# Nanobody replacements against a cofactor biosynthesis domain protein

The target is a dinitrogenase iron-molybdenum cofactor biosynthesis domain-containing protein from Methanobacterium. Its binding site combines strands, helices and loops, including the N-terminus.

Target sequence: MPIKVAAASSDGKLVNQHFGKAQKFLIFEIKDNGEQEFIELRETDPRCGGDPDIKEKTIDLISDCDFLLVSQIGPGAQKKLLSRGVQPLIMPVFIEDALEKLYSLMQDE

Starting nanobody (VHH, 114 residues): QVQLVESGGGLVQAGGSLRLSCAASGSVLSLYWTGWYRQAPGKQRELVAAIKANGSTKYADSVKGRFTLSRDNAKNTVYLQMNSLKPEDTAVYYCNVITPNSYWGQGTQVTVSS

Here is the predicted structure of the unmutated complex.
């Protein structure tokens, strides 16, 4: 079963962003065979950081994803993501390694 | 720390049905994907069905249309209804939450005879 994953990253290499401050999300698909495909970069409006309405817009931006990789996330944002069918995972490592770990959790070791 | 306990396995004739239960000791089913996995002798464990925290489901192609996930939040339990069972479904079945720190239980044996 293929899965769509958003990674909160400022440099496109590390999962290094707290959800509340993240402006860039790289979107990947993990195929049934474990192949990682980069789909696109999605960006928030940088002028609106910290606004509670912007957090809802940020959640909308990635609401089609199954998982969200972050370095940190607050309980309010976690609850909202879960209600939208997006599971946040705290995995502050290289994106490629996080995707490999997630694949192993979804399939076999 | 959360414990997940599988039950409901047994011996059944091909074409039969079984309902597996996955009981959680805490409220993790509202926070994480819960997956049903199976491991046949000599094979690697595979994910066959998953239910998200919001209740939506995904299935492996090998079980689509035959297996159905459901959840009872009041009982902290996920169910796997397995219909039209085949000998190929013979395995130990495990449930687990999908997190980096997941823990495997003993599982429940399902044996489908021809």
């Amino acid at each position: 079963m293929p899965i769509k994953v958003a990674a909160a990253s400022s440099d496109g290499k590390l999962v290094n962003q707290h959800f509340g401050k993240a402006q860039k999300f790289l979107i990947f698909e993990i195929k049934d065979n474990g192949e990682q495909e980069f789909i696109e970069l999605r960006e928030t409006d940088p002028r609106c950081g910290g606004d509670p309405d912007i957090k809802e817009k940020t959640i909308d931006l990635i609401s089609d994803c199954d998982f969200l990789l972050v370095s940190q996330i607050g309980p309010g944002a976690q609850k909202k993501l879960l209600s939208r069918g997006v599971q946040p995972l705290i995995m502050p490592v290289f994106i490629e390694d996080a995707l490999e770990k997630l694949y192993s959790l979804m399939q076999d070791e | 720390q959360v414990q997940l306990v599988e039950s409901g396995g047994g011996l059944v004739q091909a074409g039969g049905s079984l309902r597996l239960s996955c009981a959680a000791s805490g409220s993790v089913l509202s926070l994480y994907w819960t997956g049903w996995y199976r491991q046949a002798p000599g094979k690697q464990r595979e994910l066959v069905a998953a239910i998200k925290a919001n209740g939506s489901t995904k299935y492996a192609d090998s079980v689509k249309g035959r297996f159905t996930l459901s959840r009872d939040n009041a009982k902290n339990t996920v169910y796997l209804q397995m219909n039209s069972l085949k000998p190929e479904d013979t395995a130990v079945y495990y449930c687990n939450v999908i997190t980096p720190n997941s823990y495997w239980g003993q599982g429940t044996q399902v044996t489908v005879s021809s």

Every statement about binding is a prediction drawn from computed structures, and nothing is measured. Numbering is sequential along each chain and follows no antibody scheme. Each mutant is built on and compared with the baseline, the best design so far.

## I98Y

Ile98 in CDR3 packs against target Phe67 and Met106, and its backbone hydrogen-bonds to target Gln87. Tyrosine here is predicted to be deleterious. It keeps these contacts, and nanobody Arg45 gains a backbone hydrogen bond to target Gln107. The contacts leave the decline unexplained, though the larger ring may fit less well.

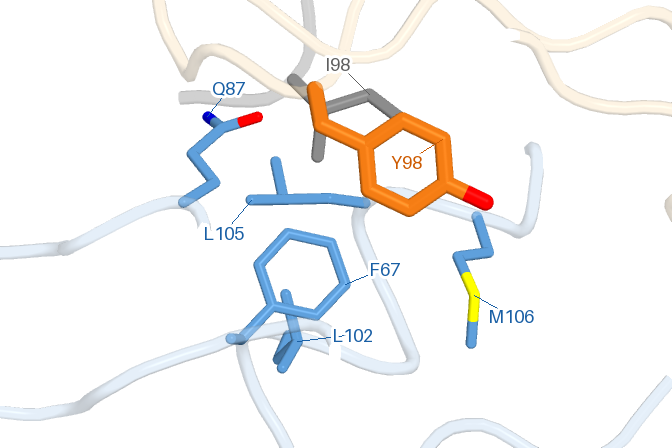
I98Y beside target Phe67, Gln87 and Met106, with the old side chain gray, the new one orange and target residues blue. Here and below, any dashes link polar atoms that lie close in one sampled model; some don't hold up in repeat predictions, and the text doesn't count them.

## K58M and S102F

Lys58 in CDR2 packs on target Met1, hydrogen-bonds to the Pro2 backbone and forms a salt bridge with Asp66. Ser102 in CDR3 grazes target Leu105. Together, the replacements are predicted to be strongly harmful, and the model cannot place the nanobody reliably. Losing the lysine's charge is a plausible cause, but the added phenylalanine could also matter.

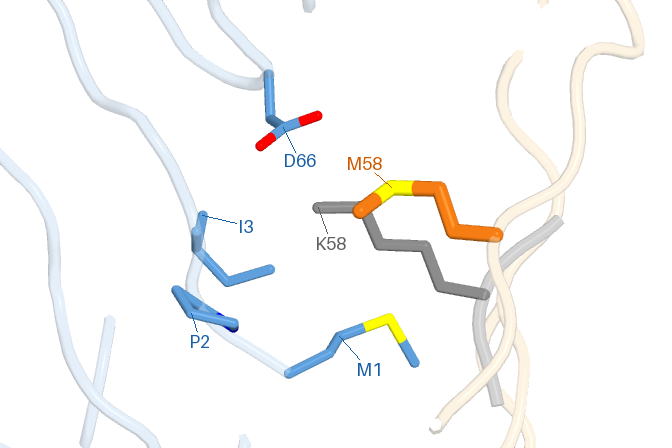
K58M with target Met1, Pro2, Ile3 and Asp66.

## Y59R

Tyr59 in CDR2 only brushes target Met1. Arginine is predicted to be neutral. Its contact is equally faint, suggesting that this side chain contributes little.

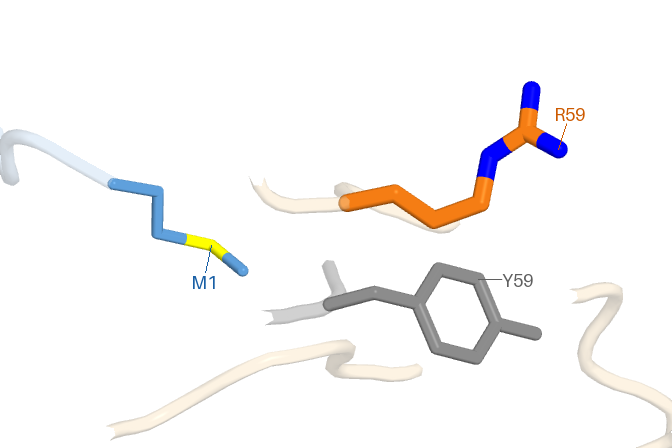
Y59R near target Met1.

## Y32F and K52G

Tyr32 in CDR1 rests against target Gln87. Lys52 in CDR2 forms a salt bridge with target Asp66, lies against Gly85 and hydrogen-bonds to its backbone. The mutant is predicted to be severely deleterious, with no dependable binding arrangement. Removing the lysine side chain probably costs more than removing the tyrosine hydroxyl, although their effects are not separated.

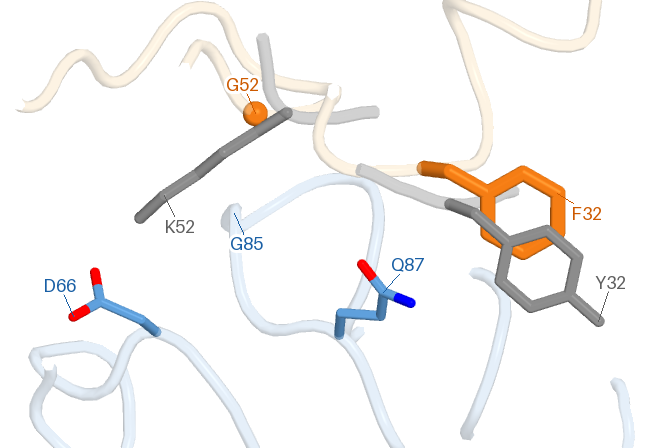
K52G and Y32F with target Asp66, Gly85 and Gln87.

## A53G and Y59F

In CDR2, Ala53 packs on target Leu82, while Tyr59 skims target Met1. This pair is predicted to be harmless. Gly53 scarcely reaches Leu82, and Phe59 remains peripheral. Nanobody Asn54 shifts from target Ser83 to Arg84, and Ile98 gains target Leu105. Meanwhile, Trp33 leaves target Asp66, and Lys52 loses its hydrogen bond to target Gly85. These gains and losses may cancel.

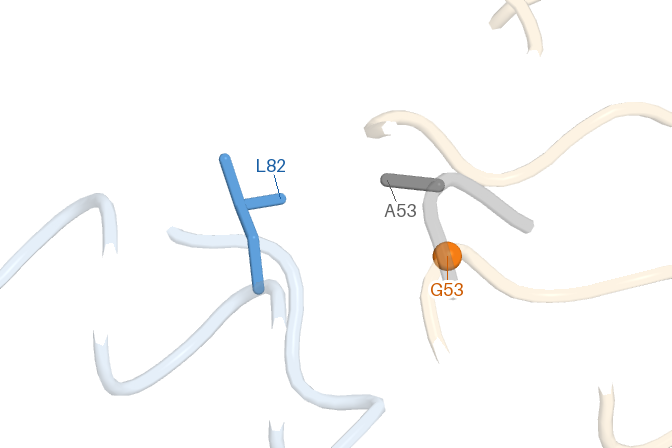
A53G beside target Leu82.

## L31S

Leu31 in CDR1 lightly touches target Leu82 and Gln87. Serine is predicted to be beneficial, and this mutant becomes the baseline. Ser31 retains only a faint contact with Leu82, so the contacts offer no clear reason for the gain.

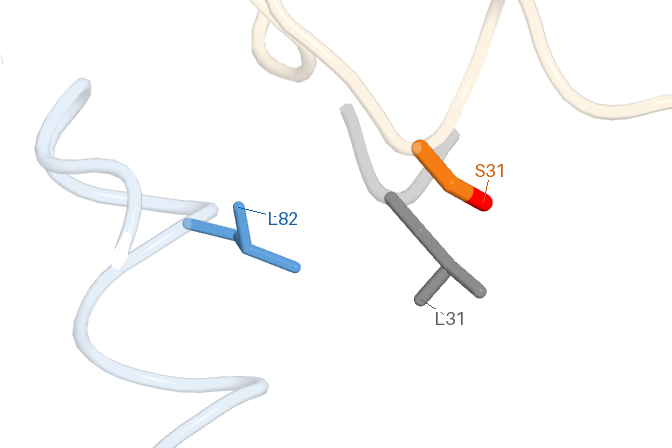
L31S near target Leu82.

## Y59V and P100Y

Tyr59 is marginal to target Met1, as is CDR3 Pro100 to target Leu105. The combination is predicted to be helpful, and both replacements are carried forward. Val59 stays marginal, whereas Tyr100 packs on target Leu89 and Ile90. Nanobody Leu47 and Ser102 gain hydrogen bonds to the backbones of target Met1 and Leu105, respectively, although Glu46 approaches the like-charged target Asp32. Covering the hydrophobic strand with a ring is a likely benefit, but neither replacement is tested alone.

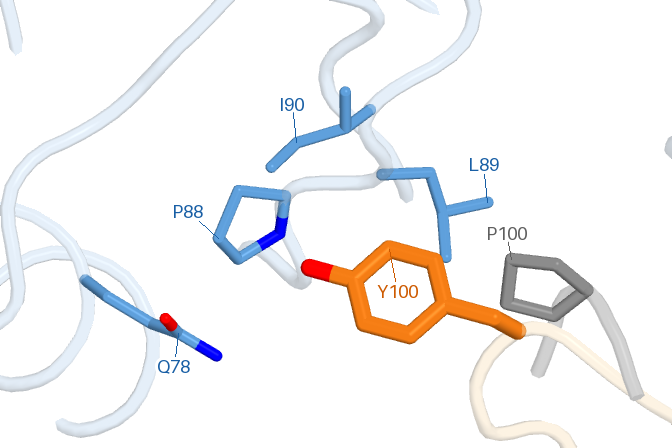
P100Y with target Pro88, Leu89 and Ile90.

## W33M and I98N

Trp33 in CDR1 packs against target Ile3, Asp66 and Phe67, and Ile98 now meets target Phe67, Leu105 and Met106. Both hydrogen-bond to target Gln87 through their backbones. Replacing them together is predicted to be highly deleterious. The backbone bonds survive, and Tyr100 gains a hydrogen bond to the target Ile90 backbone, but Met33 and Asn98 pack only on Phe67. Reduced coverage of this largely hydrophobic surface probably explains the drop.

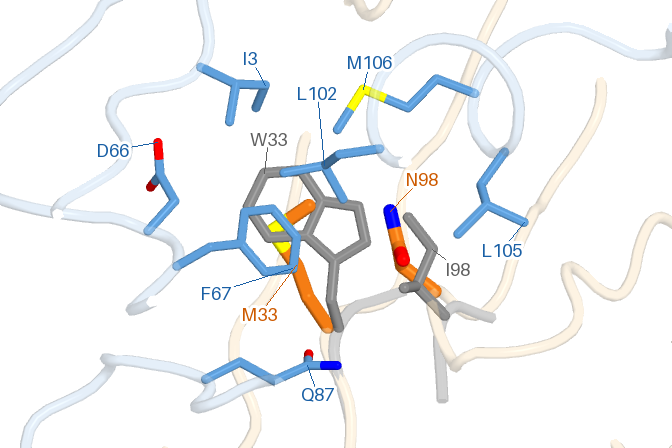
I98N and W33M with target Ile3, Asp66, Phe67, Gln87, Leu105 and Met106.

## S102R

Ser102 now lies against target Leu105 and hydrogen-bonds to its backbone. Arginine is predicted to be harmful. It bonds to the target Ser104 backbone instead and packs on Leu105 and Glu109 without forming a salt bridge. Nanobody Tyr32 and Tyr100 gain contacts, and Glu46 moves away from target Asp32, but Leu47 loses its backbone bond to target Met1. An unpaired charge or a shift in the nanobody's seating may be responsible.

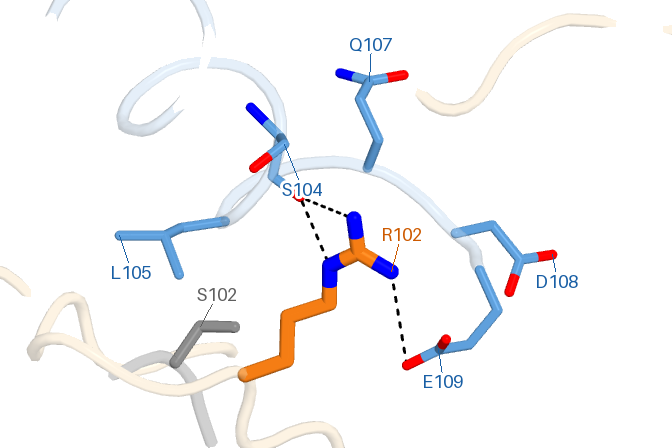
S102R with target Ser104, Leu105 and Glu109.

## S31Y

Ser31 sits at the fringe of target Leu82. Tyrosine at this position is predicted to be neutral. It too makes only a glancing contact, so small size alone is unlikely to explain serine's advantage over leucine.

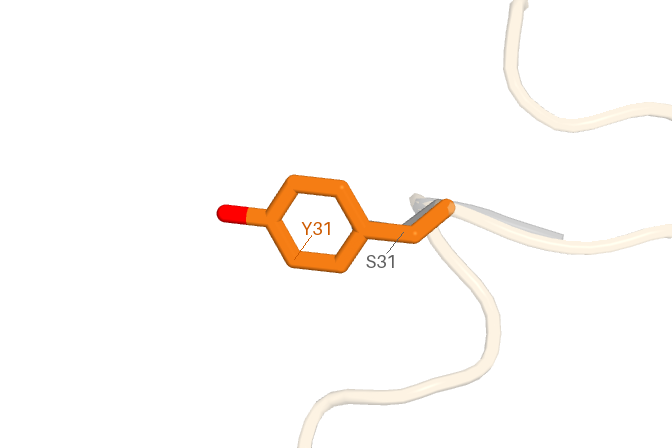
S31Y, with no target residue near enough to be drawn.

## K52N and A53G

Lys52 engages target Asp66 through its charge and Gly85 through a hydrogen bond, packing on both, while Ala53 rests on target Leu82. The mutant is predicted to be strongly deleterious. Asn52 keeps only the Gly85 hydrogen bond, and Gly53 makes no lasting contact. Nanobody Tyr32 and Trp33 find new contacts, but Trp33 leaves target Ile3 and Leu47 loses its bond to target Met1. Since A53G is tolerated in an earlier mutant, the missing salt bridge is the likelier cause.

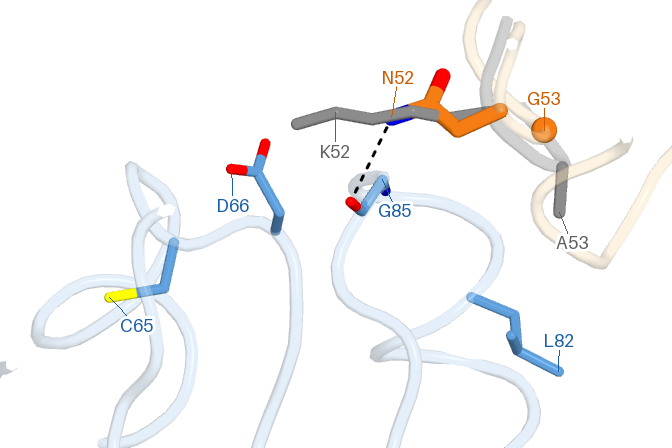
K52N and A53G with target Asp66, Leu82 and Gly85.

## L29F and W33F

In CDR1, Leu29 has no persistent target contact, while Trp33 covers target Ile3, Asp66 and Phe67 and hydrogen-bonds to Gln87. These replacements are predicted to be beneficial, and both enter the baseline. Phe29 stays off the interface, and Phe33 preserves the tryptophan's contacts. Nanobody Asn96 and Tyr100 gain hydrogen bonds to the backbones of target Leu105 and Ile90, respectively. The smaller ring may seat better, or Phe29 may reshape the loop.

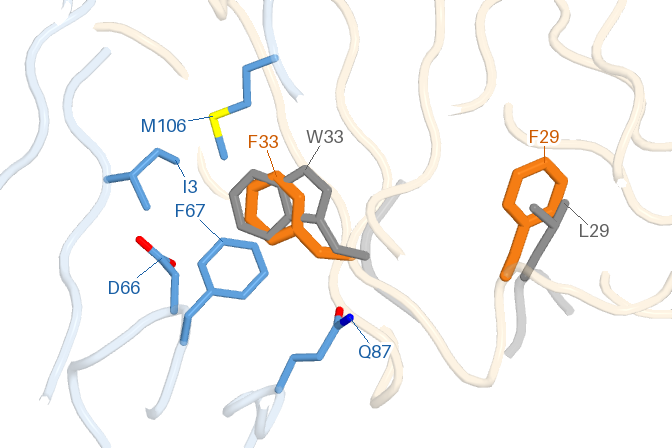
W33F and L29F with target Ile3, Asp66, Phe67 and Gln87.

## N54R and V59I

Asn54 in CDR2 now packs on target Ser83 and Gly85 and hydrogen-bonds to the Ser83 backbone. Val59 hardly meets target Met1. The pair is predicted to be very harmful. Ile59 remains peripheral, Arg54 retains only packing on Ser83, and nanobody Asn96 loses its bond to target Leu105. A long, positive side chain may be ill suited to this helix end, beside target Arg84.

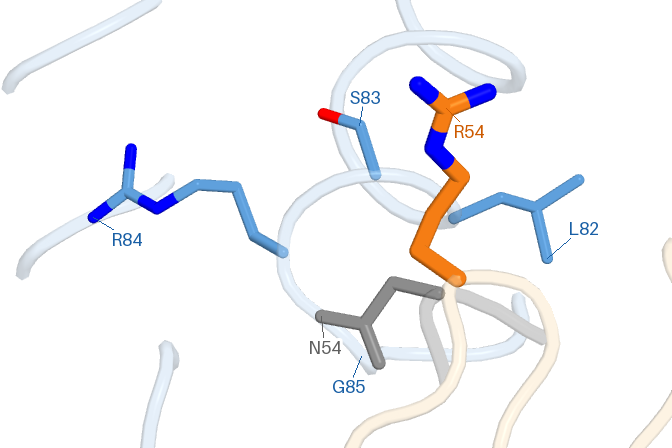
N54R with target Leu82, Ser83, Arg84 and Gly85.

## S102M

Ser102 hydrogen-bonds to the backbone of target Leu105. Methionine is predicted to be harmless. It packs on target Leu105 and Glu109, perhaps compensating as both position 102 and nanobody Asn96 lose their hydrogen bonds. Length alone therefore seems not to explain the arginine result.

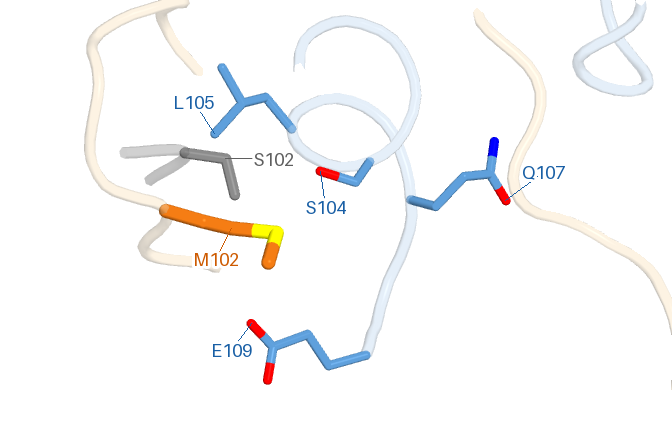
S102M with target Ser104, Leu105 and Glu109.

## N54K

Asn54 sits against target Ser83 and Gly85, hydrogen-bonded to the Ser83 backbone. Lysine is predicted to be severely deleterious, even as the sole replacement. Like arginine, it packs on Ser83 but loses that bond and the Gly85 contact, and the nanobody's Asn96 bond again disappears. This supports a preference for a short, neutral hydrogen-bond donor at position 54.

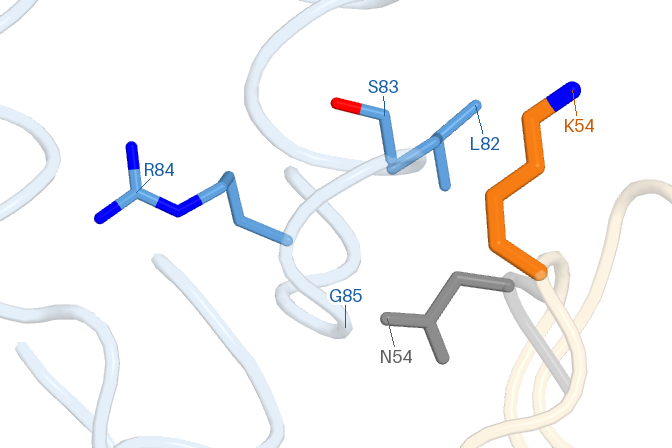
N54K with target Leu82, Ser83, Arg84 and Gly85.

## F33L

Phe33 spans target Ile3, Asp66 and Phe67, with its backbone bonded to Gln87. Leucine is predicted to be harmful. It keeps the backbone bond but packs only on Phe67. Although nanobody Tyr32 gains target Gln87, Ile98 loses packing on target Leu105 and Tyr100 on Ile90. A flat aromatic ring appears to cover this surface better than an aliphatic chain.

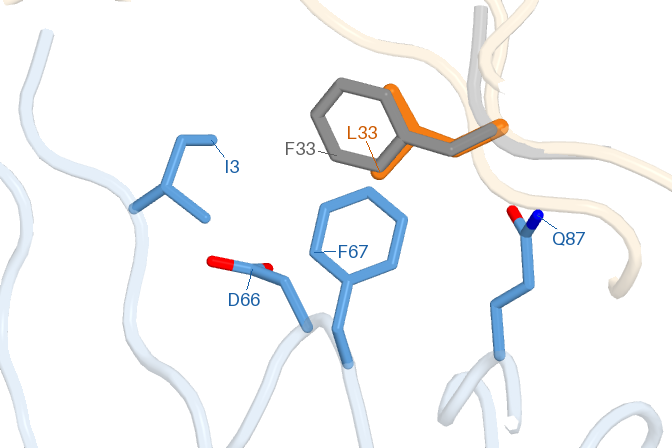
F33L with target Ile3, Asp66, Phe67 and Gln87.

## Y100M and N101L

Tyr100 packs along target Leu89, Ile90 and Met91 and hydrogen-bonds to the Ile90 backbone. Its CDR3 neighbor Asn101 grazes target Leu105. This mutant is predicted to be neutral. Met100 keeps Leu89 and Met91 but loses Ile90, Leu101 stays marginal, and nanobody Asn96 loses its bond. Hydrophobic coverage may matter more here than these hydrogen bonds.

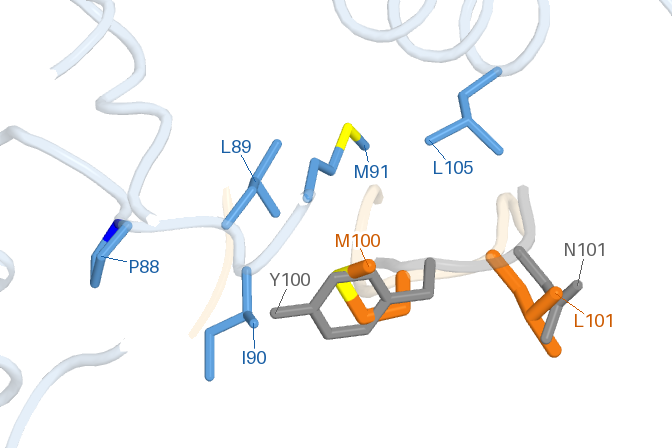
Y100M and N101L with target Leu89, Ile90, Met91 and Leu105.

## The final design and the target's preferences

The best design carries L29F, L31S, W33F, Y59V and P100Y. It is predicted to bind far better than the starting nanobody, with a confidently modeled interface.

Final sequence: QVQLVESGGGLVQAGGSLRLSCAASGSVFSSYFTGWYRQAPGKQRELVAAIKANGSTKVADSVKGRFTLSRDNAKNTVYLQMNSLKPEDTAVYYCNVITYNSYWGQGTQVTVSS

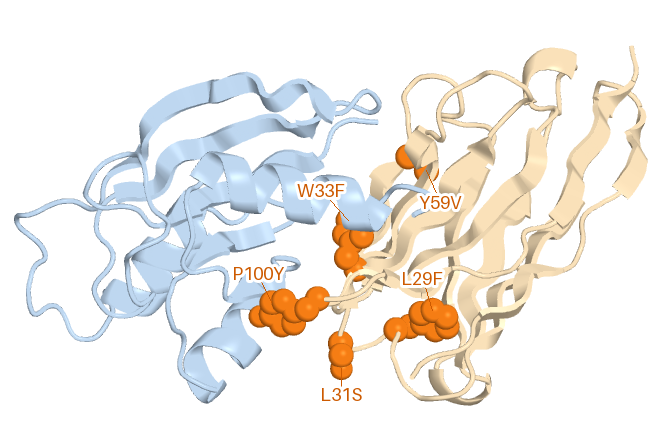
The whole final complex, with the target pale blue, the nanobody pale orange and side chains that differ from the start as orange spheres.

The predictions favor an aromatic residue at nanobody position 33 and isoleucine at 98, covering target Ile3, Phe67, Leu105 and Met106 while their backbones bond to Gln87. A sizable hydrophobic side chain at 100, tyrosine or possibly methionine, suits target Leu89 and Met91.

On the polar side, they favor keeping Lys52 and Lys58 paired with target Asp66, although neither is replaced alone, and Asn54 against the target Ser83 backbone. Position 59 appears permissive, and serine or tyrosine serves at 31. The predictions argue against long, positive side chains at 54, arginine at 102, tyrosine at 98 and loss of the ring at 33.